# A nanobody against an archaeal sulfur carrier

A tryptophan, the only one in the target, lay on a strand amid greasy side chains, with a loop carrying an aspartate nearby. That target was the molybdopterin synthase sulfur carrier subunit from unclassified Euryarchaeota, and the binder was a nanobody. All structures and effects described here came from a predictive model, not from measurement, and real binding may differ.

Target sequence: MRVTVRLMGPYKRAAGIDGDVALDVREPTLGGVLEALAERFPEAGRKLRRSRGKIDPAVWVVLNDAVLRGATPAHAVKDGDRIAFVPIVGGGLR

Starting nanobody: QVQLVETGGGLVQPGGSLRLSCTASGFSFDNTFMTWYRQAPGKQRELVAVINPIDGIANYTDSVRGRFTISRDNTKNMVYLQMNSLKPEDTAVYYCNVLWWRSWGQGTQVTVSS

Modelled complex:
Amino acid sequence: MRVTVRLMGPYKRAAGIDGDVALDVREPTLGGVLEALAERFPEAGRKLRRSRGKIDPAVWVVLNDAVLRGATPAHAVKDGDRIAFVPIVGGGLR
Amino acid sequence: QVQLVETGGGLVQPGGSLRLSCTASGFSFDNTFMTWYRQAPGKQRELVAVINPIDGIANYTDSVRGRFTISRDNTKNMVYLQMNSLKPEDTAVYYCNVLWWRSWGQGTQVTVSS
Repeated sequence: MRVTVRLMGPYKRAAGIDGDVALDVREPTLGGVLEALAERFPEAGRKLRRSRGKIDPAVWVVLNDAVLRGATPAHAVKDGDRIAFVPIVGGGLR
Repeated sequence: QVQLVETGGGLVQPGGSLRLSCTASGFSFDNTFMTWYRQAPGKQRELVAVINPIDGIANYTDSVRGRFTISRDNTKNMVYLQMNSLKPEDTAVYYCNVLWWRSWGQGTQVTVSS
């Protein structure tokens, strides 16, 4: 399945991209999205995750403009979803 | 149909203050991540501030941090931008939006000049 991802701040800089990126995701979850990100952008993937595959608590996960409360790798995603990773503090929005 | 209406712009001297307002309709505002952007003449539109709908925590671009405050009122479907210690570099048309929506309102002009 295919999703669109927007990286901001330190995650955008680590990936070296100037826009949204489309990803092919095997597992239909946030964990699958993070795995696909790490395969294509290893440094950005490392910054978005903590030990044991958990999502960095210093980032907001925004799914189709809605913020996810307590986002986990198990959270379901669908084909055509749009996911943004927005830093909560530090590193600015750019 | 999504509509975004920005108001509150004007002409102000350096060091002055303005409060911008954004009225939003046509979507579920209460769980929607809201943003302010600005566009100076001859420049690309830039993100200025964002606000989380659930806990009201905000983030800012470095050039406005400490001077601008984004806030929201979910009972009125409104977003605000309080701009203090204004500088000539803040001169721009200001727009509110959601993160993934690309349709723009007319914006509101802010001019900071002696």

Numbering runs sequentially along each chain, without an antibody scheme. At the start, the binder's CDR1 and CDR2 loops lay against the target's Trp60 and Val67, while CDR3 reached the target's Arg6, Met8 and Asp65. Each candidate was made by editing the running best binder, initially the starting nanobody, and was compared with it.

## The CDR3 tryptophan and the CDR2 flank

Under the first edits, Asn52 to Tyr in CDR2 and Trp100 to Ala in CDR3, predicted affinity went down. Trp100 had covered a broad target patch including Arg6, Asp65, Arg82 and Ala84, whereas alanine only grazed Arg6. Tyr52 gave up the target's Val67 but hydrogen-bonded to its backbone at Pro87 and Ile88. Losing the large ring was a plausible cost, though the edits could not be separated.

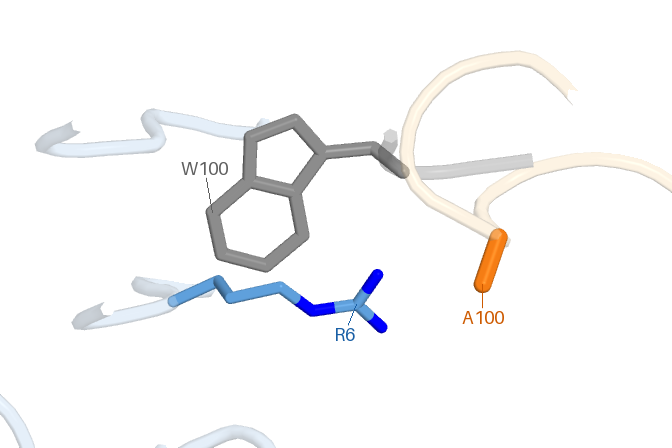
Trp100 to Ala near target Arg6, with the old binder laid onto the new pose, the old side chain gray, the new one orange and target residues blue. In every panel, a dashed line is a polar contact in that particular model; the description keeps to bonds found in a majority of the models.

Trp100 to Phe was expected to leave binding about as it was. The smaller ring lost the target's Thr4, Asp20 and Asn64, and a backbone hydrogen bond to Arg82 went too, but packing on Arg6, Asp65, Arg82, Ile83 and Ala84 remained. Covering the middle of this patch seemed sufficient. The running best kept Trp100.

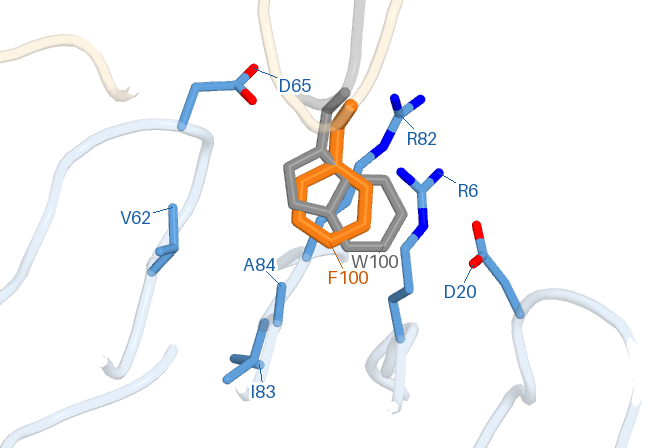
Trp100 to Phe, with target Arg6, Asp20, Val62, Asp65, Arg82, Ile83 and Ala84.

Where Ala58 to Trp was made in CDR2, predicted affinity slipped. Alanine had only brushed the target's Trp60 and Ile88. The model could not place the variant reliably, so crowding by the bulky ring remained a guess.

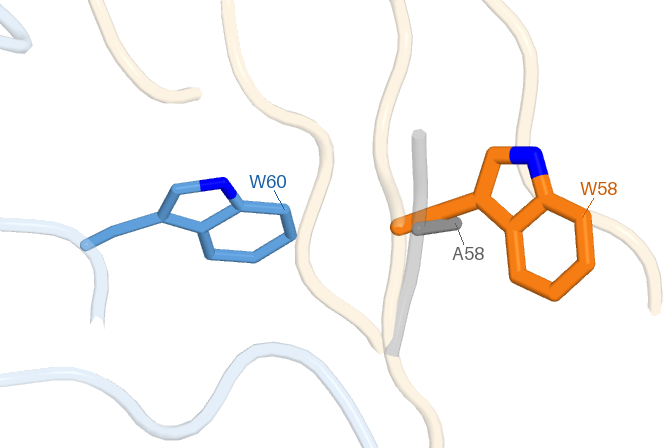
Ala58 to Trp beside target Trp60, with the variant laid onto the earlier design's pose.

Asn59 to Asp in CDR2, with Arg102 to Asn in CDR3, rendered the modelled binder less potent. Asn59 had hydrogen-bonded to the target backbone at Pro87 and Ile88. Aspartate, which lacks the amide's hydrogen donor, kept only the packing on target Leu93. Asn102 removed a like charge near the target's Arg6 but made no lasting contact. Either edit could have been responsible.

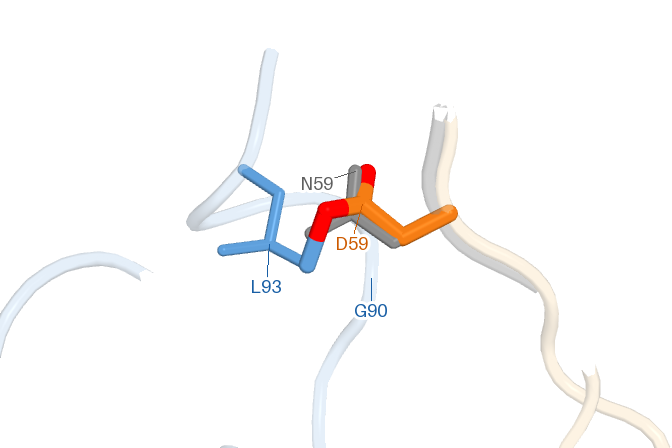
Asn59 to Asp near target Gly90 and Leu93, with the old binder laid onto the new pose.

## Around the target's Trp60 and Asp65

As a result of Phe33 to Leu in CDR1 and Asn59 to Ser, computed affinity decreased. Phe33 had rested on the target's Trp60, Val62, Val67 and Val86, with a backbone hydrogen bond to Asp65. Serine may have been too short for Asn59's hydrogen bonds, but the pose was uncertain and neither edit could be singled out.

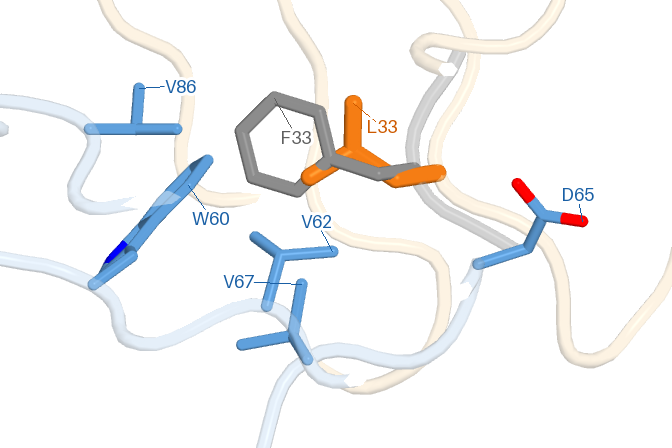
Phe33 to Leu, with target Trp60, Val62, Asp65, Val67 and Val86.

Under Val98 to Asn in CDR3, predicted affinity held roughly steady. Valine had packed on the target's Asp65, which asparagine barely reached. The binder's Leu99 and Trp100 lost their backbone hydrogen bonds to Asp65, but Trp101 gained a bond to it, and Trp100 bonded to the target backbone at Asn64. The exchanges apparently balanced, and Val98 stayed.

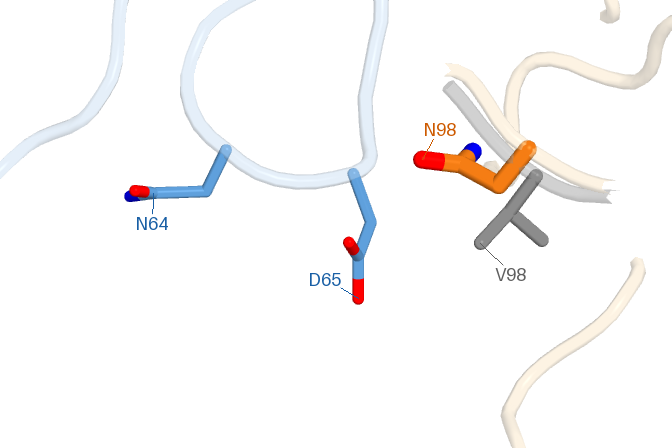
Val98 to Asn beside target Asn64 and Asp65.

Ile57 to Asp in CDR2 was expected to make little difference to binding. Both side chains packed on the target's Trp60. Tolerance of a charge suggested a partly exposed position, where water could still reach the carboxylate. The edit was not carried forward.

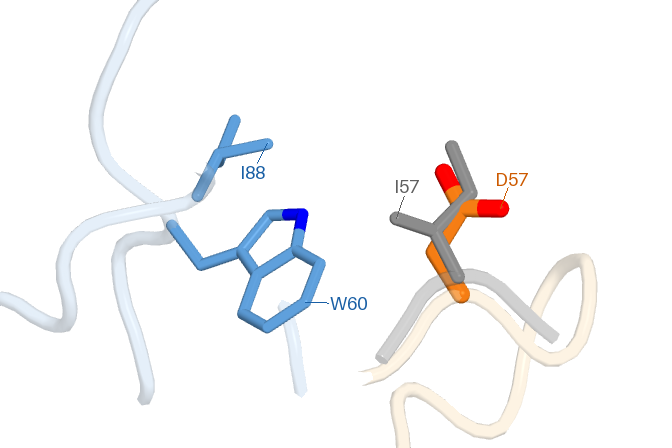
Ile57 to Asp, with target Trp60 and Ile88.

Where Leu99 to Lys was made in CDR3, modelled affinity fell sharply. Leucine had nestled against the target's Met8 and Val62 while its backbone hydrogen-bonded to Arg6 and Asp65. No dependable pose emerged, but burying a charge among those nonpolar side chains would probably be costly.

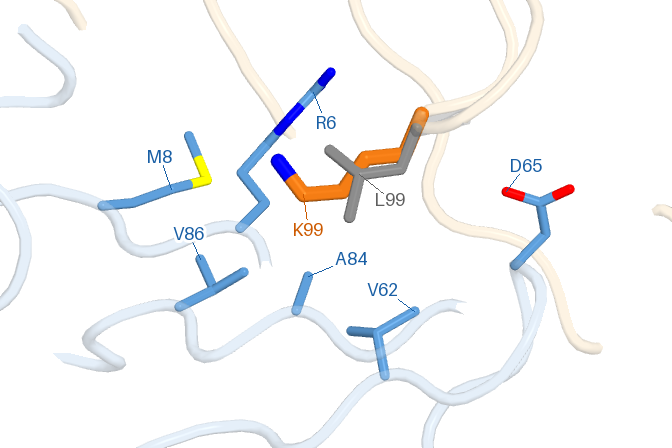
Leu99 to Lys, with target Arg6, Met8, Val62, Asp65, Ala84 and Val86.

Asn52 to Phe, by the prediction, made the binder less potent than the running best. The compact asparagine had fitted against the target's Trp60 and Val67. The new placement was doubtful, but together with the earlier tyrosine, the result suggested that an aromatic ring suited this spot poorly despite its greasy neighbours.

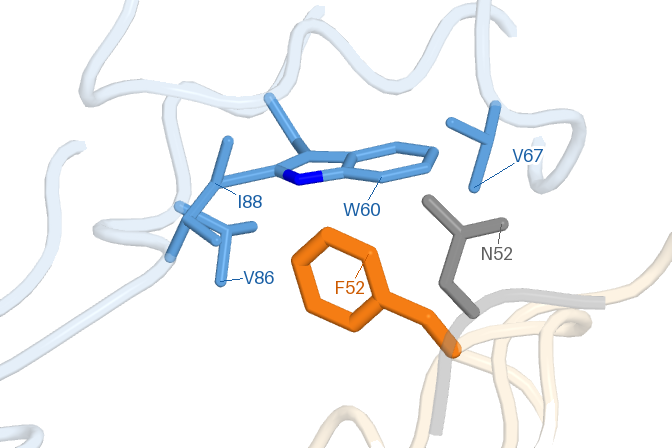
Asn52 to Phe, with target Trp60, Val67, Val86 and Ile88.

## CDR1 and the polar contacts

As a result of Thr32 to Asn in CDR1, predicted affinity decreased steeply. Threonine had scarcely touched the target's Asp65, and the variant had no trustworthy pose, so the contacts did not explain the loss. The branched threonine may have helped to shape its own loop.

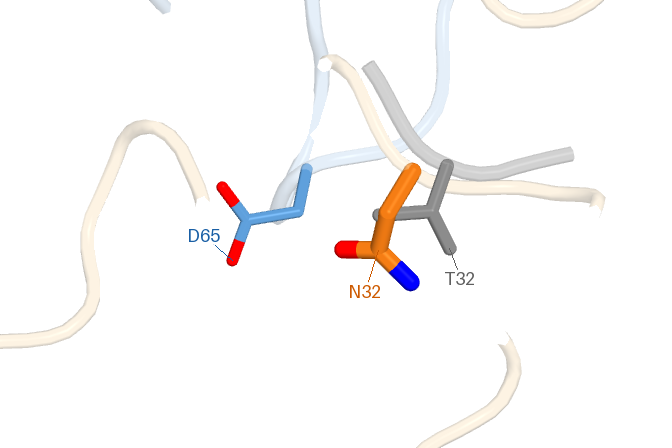
Thr32 to Asn beside target Asp65.

Under Asn31 to Gly in CDR1 and Trp100 to Gln, computed affinity went down, and the binder's position became uncertain. Asn31 had lightly touched the target's Asp65, Ala66 and Val67. Glycine could have loosened CDR1, and glutamine lacked the flat face that Trp100 had laid across the target. Either might have mattered.

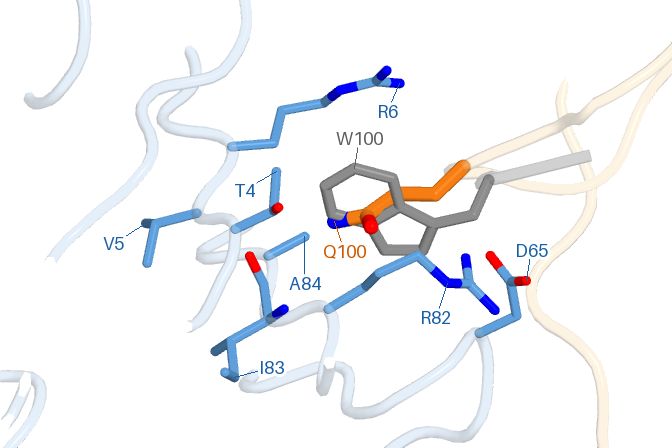
Trp100 to Gln, with target Thr4, Val5, Arg6, Asp65, Arg82, Ile83 and Ala84.

Asn31 to Thr with Asn59 to Glu was expected to weaken binding greatly. Glutamate could not normally donate hydrogen bonds to the target's backbone carbonyls, as Asn59 presumably had. With the pose unresolved and threonine arriving at the same time, that explanation stayed tentative.

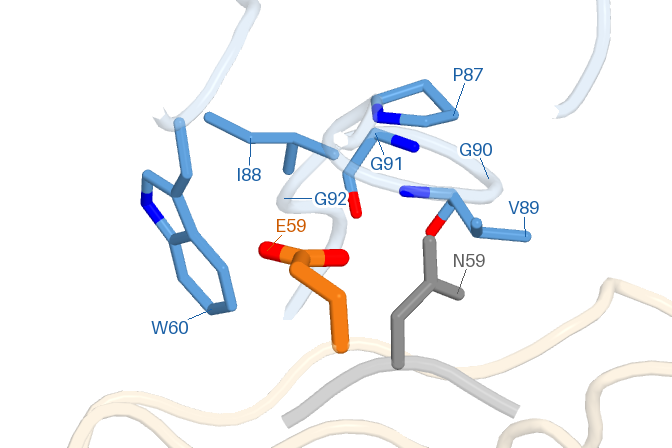
Asn59 to Glu, with target Trp60 and the stretch from Pro87 to Gly92.

Where Arg102 to Asn was made alone, predicted affinity slipped. Removing a positive charge near the target's Arg6 might have relieved repulsion, yet the model could not settle on a pose. The contacts offered no explanation. This edit might therefore also have accounted for the earlier loss when it accompanied Asn59 to Asp.

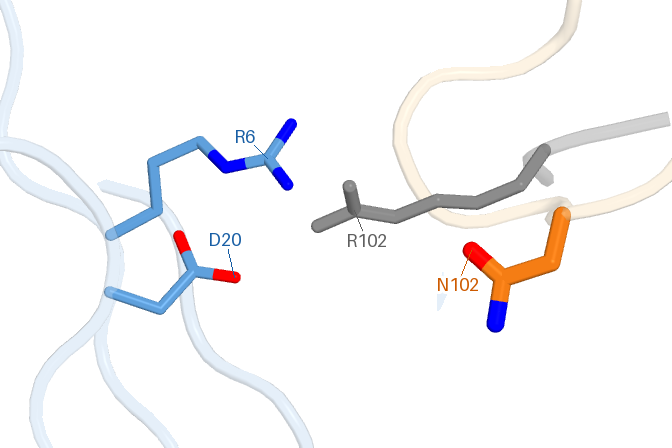
Arg102 to Asn, with target Arg6 and Asp20.

## The target's Val67 loop and Met8 patch

Asn31 to Ser with Phe33 to Leu rendered the modelled binder more potent, and this candidate became the running best. Ser31 formed a backbone-to-backbone hydrogen bond with the target's Val67. Leu33 kept the packing on target Trp60 and Val67 but gave up Val62, Val86 and the bond to Asp65. A smaller side chain perhaps let CDR1 settle differently, though neither edit was tested alone. Leu33 had also appeared in a candidate predicted to bind less well, so its partner edit seemed to matter.

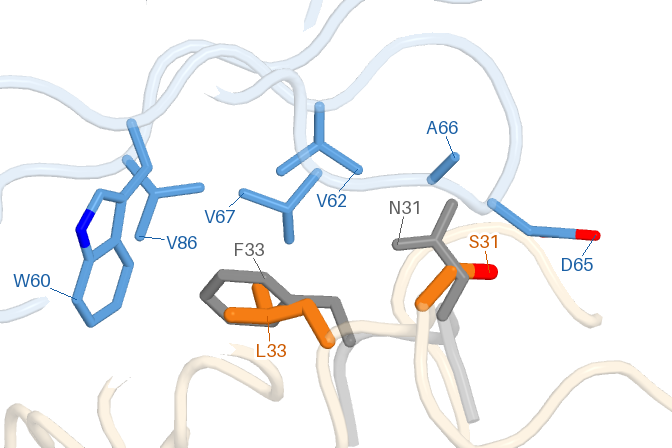
Phe33 to Leu and Asn31 to Ser, with target Trp60, Val62, Asp65, Ala66, Val67 and Val86.

As a result of Ser31 to Pro and Leu33 to Tyr, predicted affinity decreased drastically, with no credible pose. Proline has no backbone NH and restricts a loop's shape, so it could have disrupted the pairing with the target's Val67. Tyrosine also brought a hydroxyl toward the nonpolar surface around the target's Trp60.

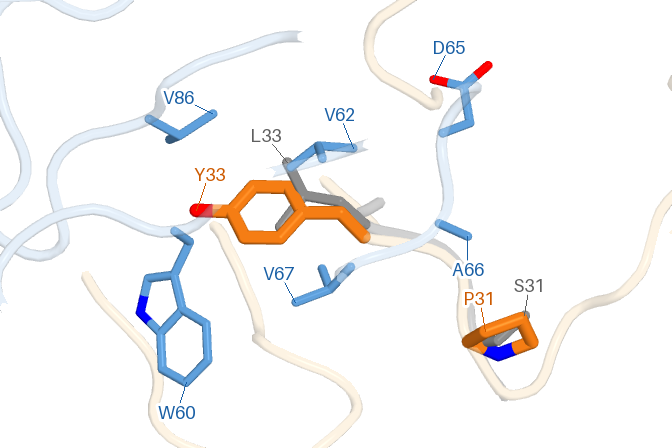
Leu33 to Tyr and Ser31 to Pro, with target Trp60, Val62, Asp65, Ala66, Val67 and Val86.

Under Thr32 to His and Leu99 to Glu, computed affinity went far down. Both positions had already fared badly when edited singly. The structure was again unreliable, but glutamate, like lysine, would have put a charge against the target's Met8 and Val62, while histidine removed the threonine beside target Asp65.

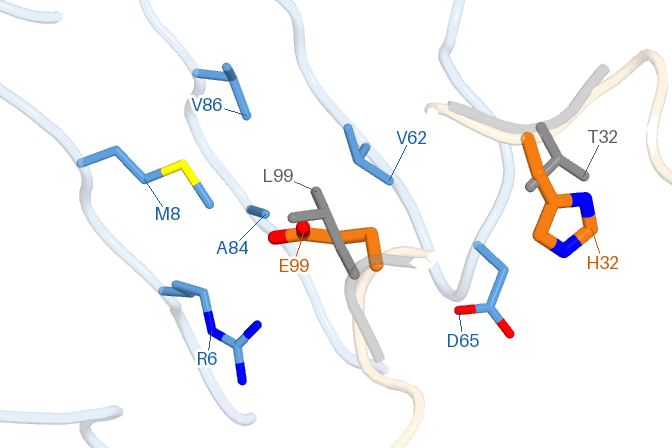
Leu99 to Glu and Thr32 to His, with target Arg6, Met8, Val62, Asp65, Ala84 and Val86.

Leu99 to Tyr with Arg102 to His was expected to weaken binding severely. Tyr99 packed on the target's Arg6, Met8, Ala84 and Val86 but lost Val62, and His102 only skimmed Arg6. Backbone hydrogen bonds to the target's Asp65 even returned, so the contacts did not readily explain the fall. Leucine's particular fit may have mattered, although the histidine could also have contributed.

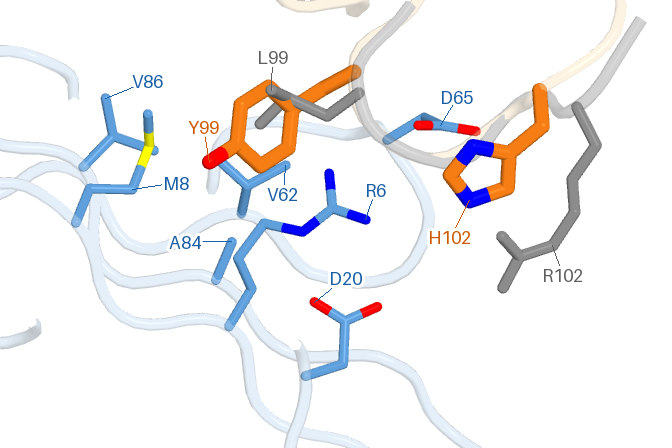
Leu99 to Tyr and Arg102 to His, with target Arg6, Met8, Asp20, Val62, Asp65, Ala84 and Val86.

Where Asp30 to Ser and Ser31 to Phe were made in CDR1, predicted affinity climbed, and both edits entered the running best. Position 30 made no stable target contact before or after, and Phe31 simply kept the backbone bond to target Val67. Elsewhere, the binder's Leu33 and Leu99 gained backbone hydrogen bonds to the target's Asp65, and Val98 packed on it again, while Trp100 lost its bond to target Asn64. The benefit looked indirect, perhaps a better seated loop, and could not be assigned to either edit.

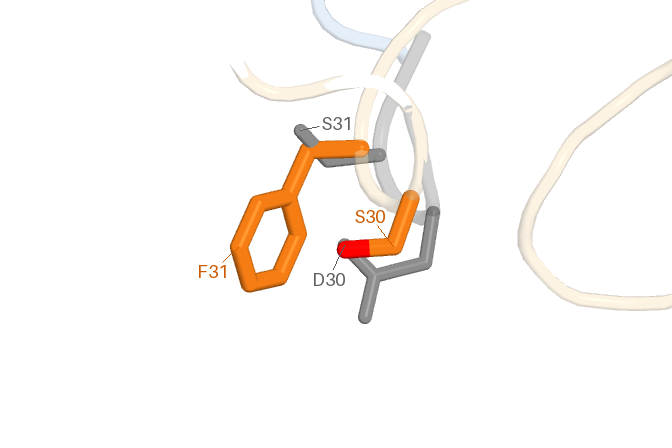
Ser31 to Phe and Asp30 to Ser, with no target residue close enough to be drawn.

Ile54 to Trp in CDR2 made the binder more potent in the model, and was kept. Isoleucine had packed on the target's Val67 and Arg69. Tryptophan retained both and added a hydrogen bond to the backbone of Val67, presumably through its ring NH. Combining a broad nonpolar face with a donor likely suited this edge of the site.

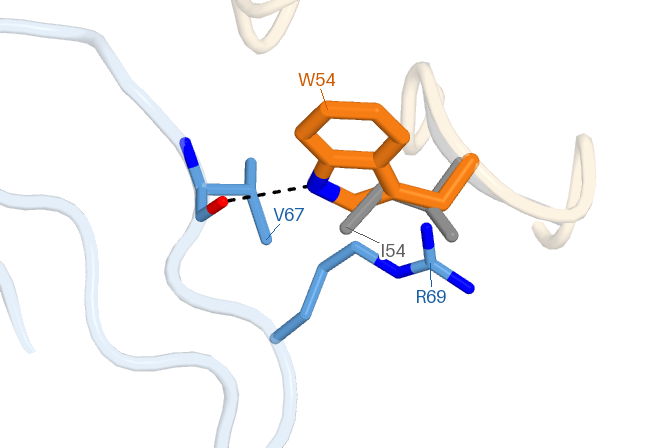
Ile54 to Trp, with target Val67 and Arg69.

## What the target wants from a binder

That last candidate was the best overall, carrying Asp30 to Ser, Asn31 to Phe, Phe33 to Leu and Ile54 to Trp. Its interface was modelled with confidence, and it was predicted to bind far better than the starting nanobody.

Final nanobody: QVQLVETGGGLVQPGGSLRLSCTASGFSFSFTLMTWYRQAPGKQRELVAVINPWDGIANYTDSVRGRFTISRDNTKNMVYLQMNSLKPEDTAVYYCNVLWWRSWGQGTQVTVSS

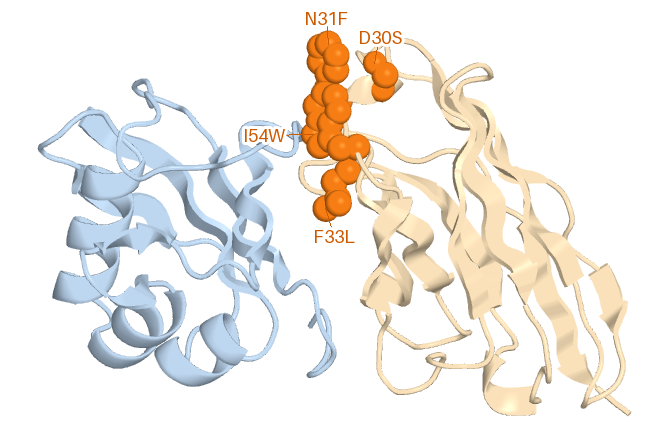
The whole final complex, with the target pale blue, the binder pale orange and the side chains that differ from the start as orange spheres.

The predictions favored a binder that paired its backbone with the target's Val67 and Asp65, through positions 31, 33, 99 and 100, and covered the nonpolar surfaces alongside. They favored leucine at 33 against the target's Trp60, in combination with serine or phenylalanine at 31, and tryptophan at 54 against the target's Val67 and Arg69. In CDR3, they favored leucine at 99 on the target's Met8 and Val62, and tryptophan or phenylalanine at 100 over the patch between the target's Arg6 and Arg82. Asn59 seemed worth keeping for its bonds to the target backbone near Pro87, though it was never edited alone.

Positions 57 and 98 of the binder tolerated the polar replacements tried. The predictions argued against a charge at 99, aromatic rings at 52 or 58, and probably proline at 31. They also discouraged replacing Thr32 or Arg102, even though the contacts of those residues gave little reason to keep them.